The target is a (2Fe-2S)-binding protein from Pseudomonadota.

Target sequence: MDGETTCTINGEQRRFSAEEGTSLLLVLREQLGLRSARLGCGEESCGACTVLVDGEPVFSCTLPAEDIEGKTVTTAESLAGPEGDHPLLTAFLEHQAGQCGYCLPGILMRARAYLDSDAPVSREGIAAALDPSLCRCGAHQRMLNAVLDAAEQMGRA

Starting binder: QSYFERTYERILNGESLEDVFEYLTEEVIREEGLEGLSEEEQKKVILKKMDRFFDYAELRYLRDGVDIYEIHEAFYSKFPMEETLNFMLRQ

All structures and effects on binding here come from a model's predictions, not from measurements.

## Variant 1: positions 73, 77 and 81

Replacing the binder's glutamate 73 with isoleucine, serine 77 with methionine and methionine 81 with alanine is predicted to weaken binding greatly. Glu73 and Ser77 only graze the target near Cys100, while Met81 rests against target Gln96, Ala97, Gly98 and Leu104. Alanine is too short to fill that space, a plausible cause, but the variant cannot be placed reliably and no replacement is isolated.

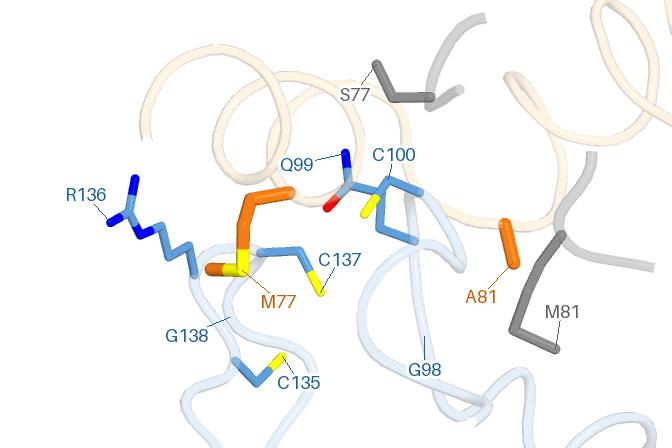
Methionine 81 to alanine and serine 77 to methionine, overlaid on the earlier pose near target Gly98 to Cys100 and Cys135 to Gly138, with old side chains gray, new ones orange and target residues blue. In every panel, a dashed line is a polar contact in that particular model; a bond that most other predictions lack is treated as absent in the text.

## Variant 2: position 73

With glutamate 73 to histidine alone, predicted affinity rises. Histidine keeps the light contact with target Cys100 and Cys137 and loses that with Arg136. A mostly neutral ring may suit these cysteines better than a carboxylate, though the contacts show no clear gain. This becomes the working design.

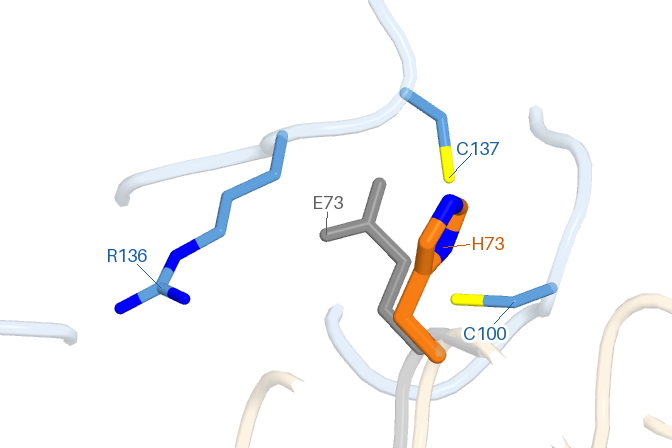
Glutamate 73 to histidine beside target Cys100, Arg136 and Cys137.

## Variant 3: position 90

Arginine 90 to valine is predicted to destabilize the complex severely. The binder's Arg90 lies against target Ala80 and forms a salt bridge with Asp85. Valine has neither the reach nor the charge for this, which probably explains why no dependable binding mode emerges.

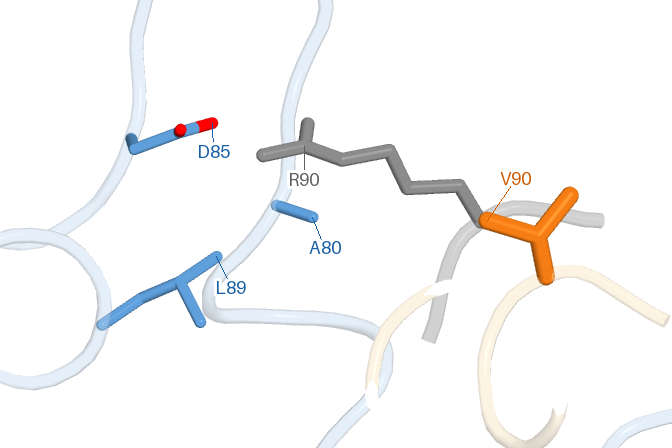
Arginine 90 to valine, overlaid on the earlier pose near target Ala80, Asp85 and Leu89.

## Variant 4: position 51

Aspartate 51 to glutamate is computed to be unfavorable. Asp51 pairs with target Arg29, Arg35 and Arg38, whereas glutamate loses Arg35. The charge is unchanged, so the extra methylene seems to move the carboxylate away from its best position in the arginine cluster.

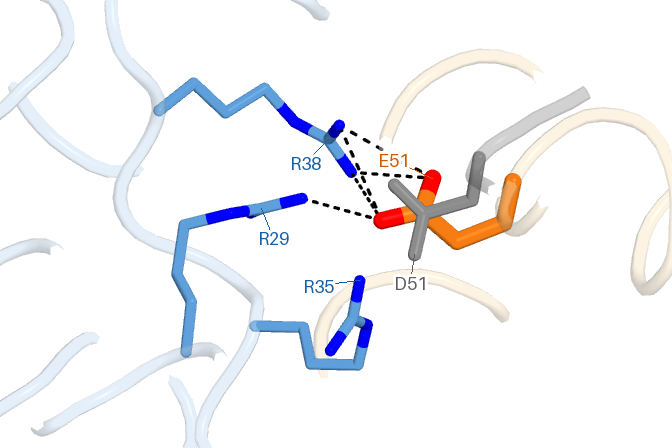
Aspartate 51 to glutamate among target Arg29, Arg35 and Arg38.

## Variant 5: positions 58, 76 and 82

Combining glutamate 58 to lysine, tyrosine 76 to arginine and glutamate 82 to phenylalanine gives what is expected to be a far weaker binder. The original residues touch target Leu39, Cys100 and Leu93, respectively. The variant has no trustworthy pose, but adding positive charge to a face that meets several target arginines could be the problem.

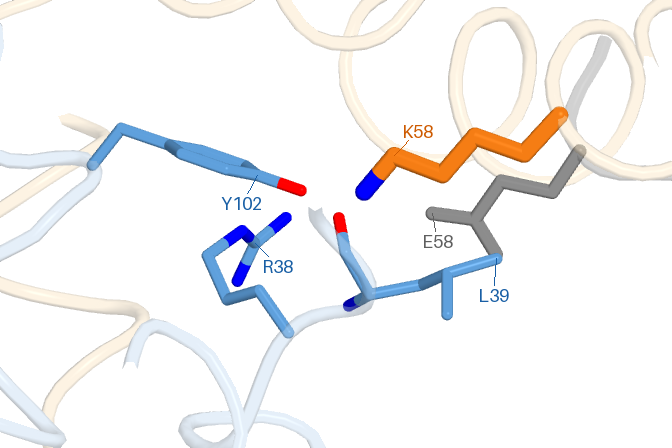
Glutamate 58 to lysine, overlaid on the earlier pose near target Arg38, Leu39 and Tyr102.

## Variant 6: positions 58, 81 and 85

When glutamate 58 goes to glutamine, methionine 81 to arginine and leucine 85 to lysine, predicted affinity falls sharply. The binder's Met81 and Leu85 share a hydrophobic patch around target Leu93 and Leu104. Burying charges there would be costly, although the uncertain pose and simultaneous replacements leave the cause open.

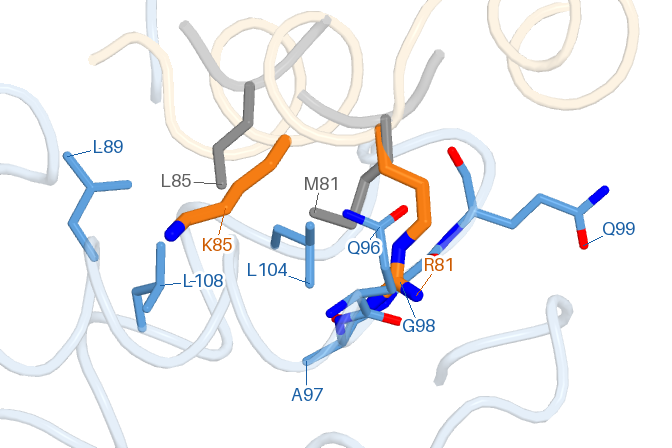
Methionine 81 to arginine and leucine 85 to lysine, overlaid on the earlier pose near target Leu89, Gln96 to Gln99, Leu104 and Leu108.

## Variant 7: positions 61, 69 and 81

Tyrosine 61 to threonine, tyrosine 69 to lysine and methionine 81 to asparagine are together computed to be highly unfavorable. Tyr61 hydrogen-bonds to the backbone of target Gly40, Tyr69 leans on target Tyr102 and Arg136, and Met81 covers the patch by Leu104. Each replacement gives up bulk that makes contact, so any could contribute to the loss of a well-defined complex.

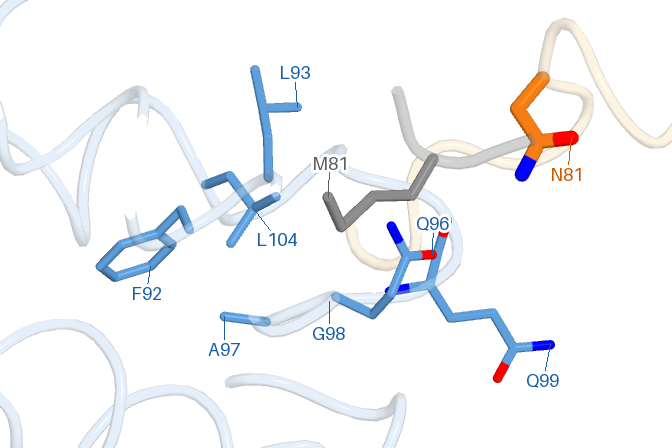
Methionine 81 to asparagine, overlaid on the earlier pose near target Phe92, Leu93, Gln96 to Gln99 and Leu104.

## Variant 8: position 81

Methionine 81 to tryptophan is predicted to weaken binding. The indole keeps methionine's partners, reaches target Phe92 and hydrogen-bonds to the Gly98 backbone, while binder Tyr61 gains a bond to the Cys41 backbone. However, binder Leu85 loses target Leu93, and Met88 loses Gly101. The rigid ring may gain its contacts at the expense of its own helix's fit.

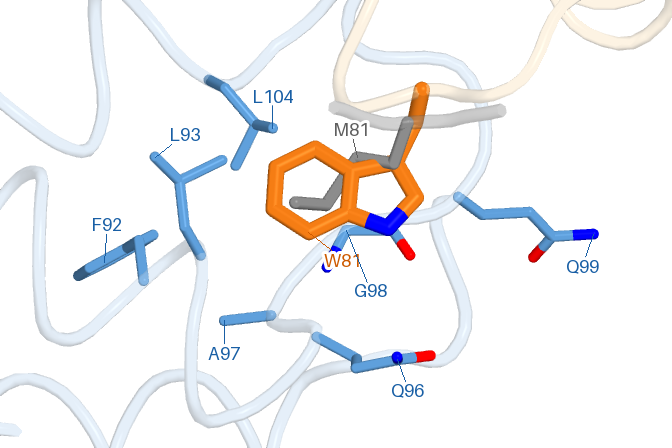
Methionine 81 to tryptophan against target Phe92, Leu93, Gln96 to Gln99 and Leu104.

## Variant 9: positions 54, 80 and 84

Phenylalanine 54 to leucine, proline 80 to glycine and threonine 84 to methionine are jointly predicted to stabilize the complex. Leu54 meets target Arg38, where phenylalanine had no steady contact, while Gly80 and Met84 only brush the Cys100 region. Binder Asp55 and Glu58 gain salt bridges to Arg38, and His72 settles against it.

Enclosing that arginine may outweigh the contacts lost between binder Tyr61, Asp67 and Leu85 and target Gly40, Arg136 and Leu89, respectively. No single replacement can take the credit, and all three enter the working design.

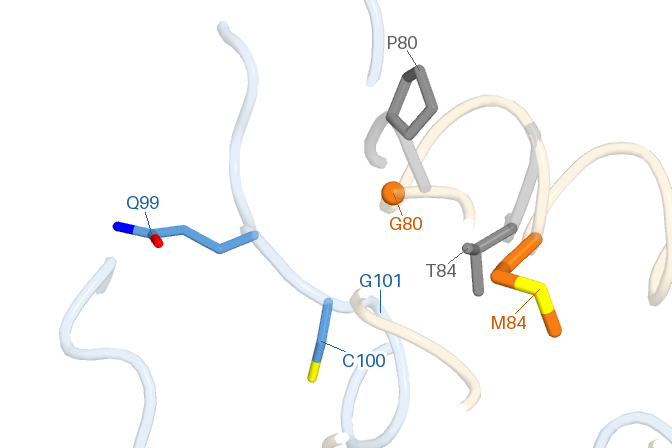
Threonine 84 to methionine and proline 80 to glycine near target Gln99, Cys100 and Gly101.

## Variant 10: positions 66, 78 and 88

Predicted affinity drops steeply with valine 66 to isoleucine, lysine 78 to glutamine and methionine 88 to glutamate. Only Met88 had steady target contacts, with Ser36 and Pro105. That makes it the likeliest cause, though this unreliably placed variant cannot establish it.

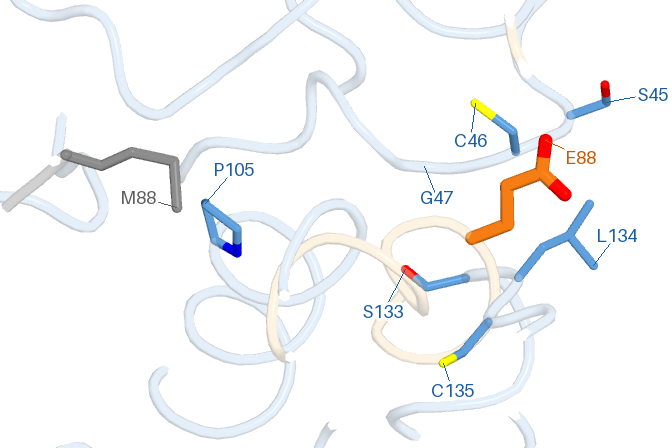
Methionine 88 to glutamate, overlaid on the earlier pose, with target Ser45 to Gly47, Pro105 and Ser133 to Cys135 drawn.

## Variant 11: position 24

Leucine 24 to phenylalanine leaves predicted binding about the same. Neither side chain steadily touches the target. Polar contacts shuffle elsewhere, with binder His72 gaining a hydrogen bond to target Arg38 as Tyr76 loses one, but to no apparent net benefit. The working design keeps leucine.

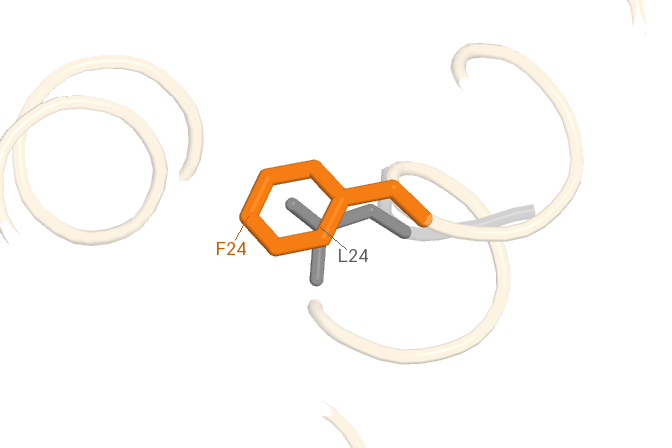
Leucine 24 to phenylalanine, with no target residue close enough to draw.

## Variant 12: positions 58, 85 and 90

Glutamate 58 to lysine, leucine 85 to methionine and arginine 90 to leucine are predicted to destabilize the complex greatly. Lysine reverses the charge facing target Arg38, methionine alters the contact with Leu104, and leucine cannot pair with Asp85. No reliable pose results, and losing Arg90 may be enough, as variant 3 suggests.

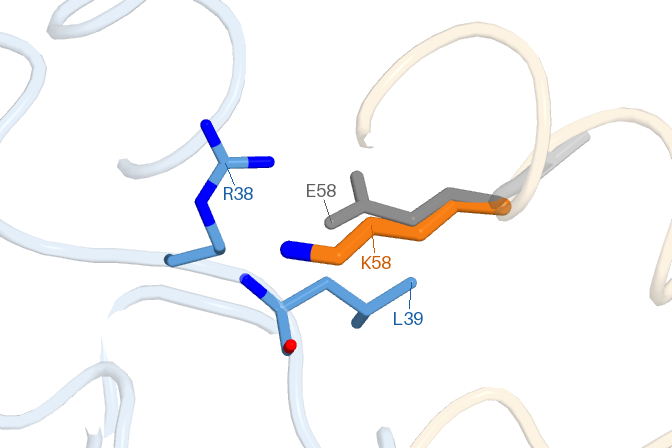
Glutamate 58 to lysine, overlaid on the earlier pose near target Arg38 and Leu39.

## Variant 13: position 89

Leucine 89 to asparagine is expected to make a much weaker binder. The binder's leucine nestles against target Ala76, Glu77 and Leu89. The variant's placement is uncertain, but a shorter, polar amide would probably cover this largely nonpolar spot poorly.

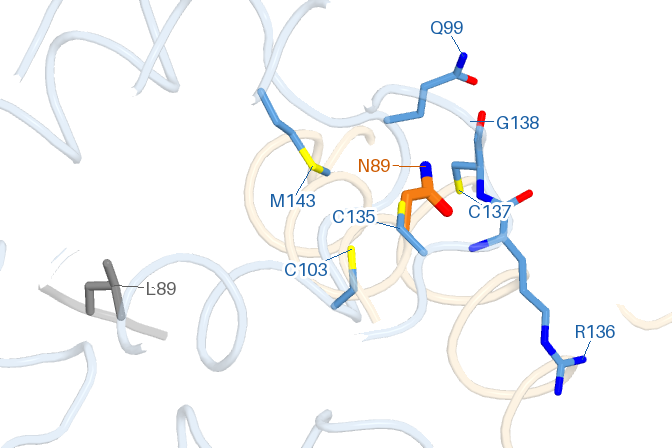
Leucine 89 to asparagine, overlaid on the earlier pose, with target Gln99, Cys103, Cys135 to Gly138 and Met143 drawn.

## Variant 14: position 88

On its own, methionine 88 to glutamate is computed to be strongly unfavorable. Glutamate still touches target Ser36 but leaves Pro105, and binder Tyr76 slips off target Arg38. The proline ring likely needs a nonpolar partner, and this replacement could account for variant 10 by itself.

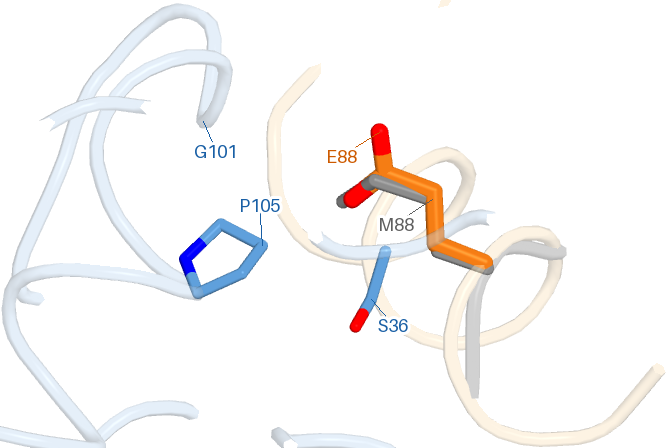
Methionine 88 to glutamate near target Ser36, Gly101 and Pro105.

## Variant 15: positions 7, 49 and 59

Threonine 7 to valine, lysine 49 to arginine and leucine 59 to glutamate are predicted to strengthen binding. None of these positions steadily contacts the target, before or after. Elsewhere, binder Tyr61 gains contact with target Leu39 and His72 hydrogen-bonds to Arg38, while Tyr76 leaves that arginine. The effect appears indirect, and the contacts do not clearly explain it. All three replacements are carried forward.

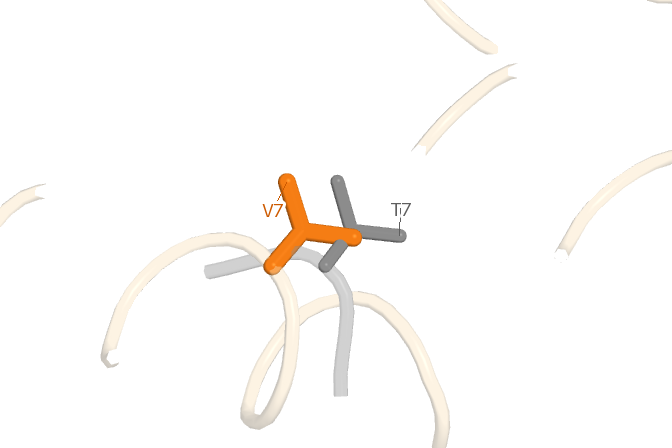
Threonine 7 to valine, with no target residue near enough to show.

## Variant 16: positions 54, 55 and 61

With leucine 54 to tyrosine, aspartate 55 to glutamate and tyrosine 61 to leucine, predicted affinity falls. Tyr54 loses leucine's contact with target Arg38, and Glu55 keeps the salt bridge to Arg35 but not those to Arg29 and Arg38. Leu61 gives up target Leu39 and the backbone hydrogen bonds to Gly40 and Cys41, having no hydroxyl to offer.

Binder Asp51, Glu58 and His72 also lose bonds to Arg38, although Met88 now touches it. The network around this arginine seems to unravel, with no one replacement clearly responsible.

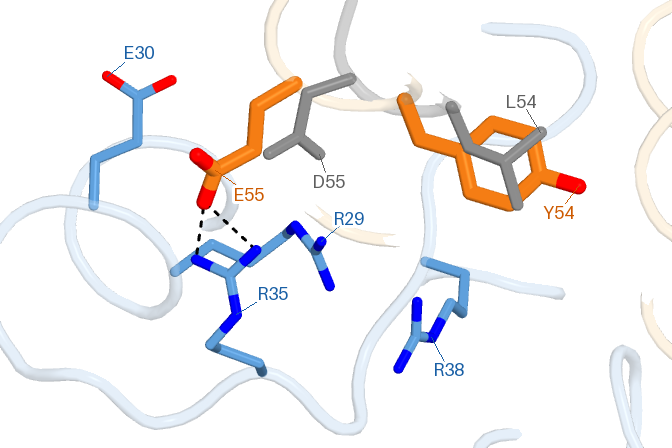
Aspartate 55 to glutamate and leucine 54 to tyrosine near target Arg29, Glu30, Arg35 and Arg38.

## Variant 17: position 88

Methionine 88 to glutamate, made in the current working design, is predicted to weaken binding severely. Glutamate leaves target Ser36 and Pro105 to form a salt bridge with Arg38, while binder Asp51, Leu54 and Asp55 lose contacts with that arginine. The new ion pair appears to compete with existing ones, and as in variant 14, Pro105 loses its nonpolar partner.

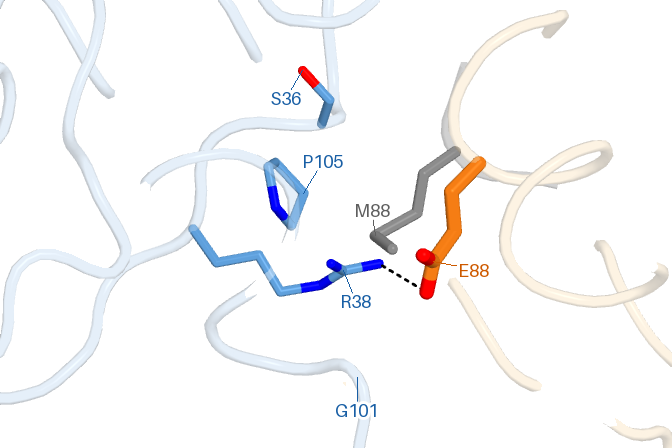
Methionine 88 to glutamate among target Ser36, Arg38, Gly101 and Pro105.

## The resulting design

The best design overall is variant 15, which also carries the replacements of variants 2 and 9. It has a confidently modelled interface and is expected to be a far stronger binder than the starting design.

Final binder: QSYFERVYERILNGESLEDVFEYLTEEVIREEGLEGLSEEEQKKVILKRMDRFLDYAEERYLRDGVDIYEIHHAFYSKFGMEEMLNFMLRQ

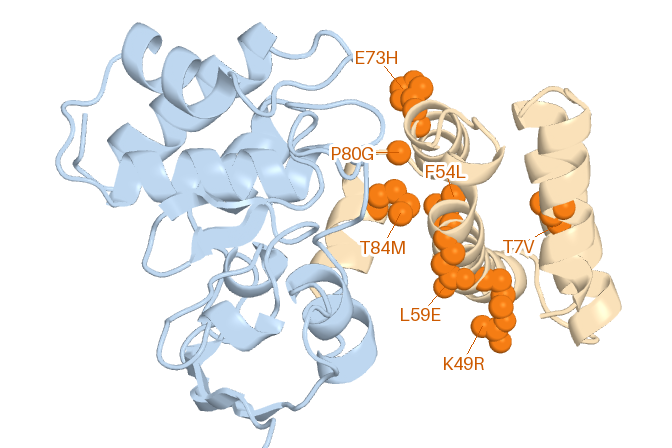
The whole final complex, with the target pale blue, the binder pale orange and side chains that differ from the start as orange spheres.

## What this target wants

The predictions favor acidic side chains facing the target's Arg29, Arg35 and Arg38. Aspartate is preferred to glutamate at binder position 51, and possibly at 55, while Glu58, Leu54 and His72 help surround Arg38. Nearby, Tyr61 bonds to the target backbone, Tyr69 and Tyr76 lie against target Tyr102, and Asp67 and Glu70 pair with Arg136, though none of these was tested alone. Beside target Cys100, histidine is favored over glutamate at 73.

On the binder's last helix, the predictions favor aliphatic side chains: Met81 and Leu85 by target Leu104, Met88 on Pro105, and Leu89 by target Ala76 and Leu89. Arg90 follows them to reach Asp85.

They disfavor tryptophan at 81, a charged or polar residue like glutamate at 88 or asparagine at 89, and the loss of Arg90. Less certainly, they also disfavor shrinking Met81 or placing positive charge near the arginine cluster. A new hydrogen bond or salt bridge seems to be a poor trade when it displaces contacts that already fit.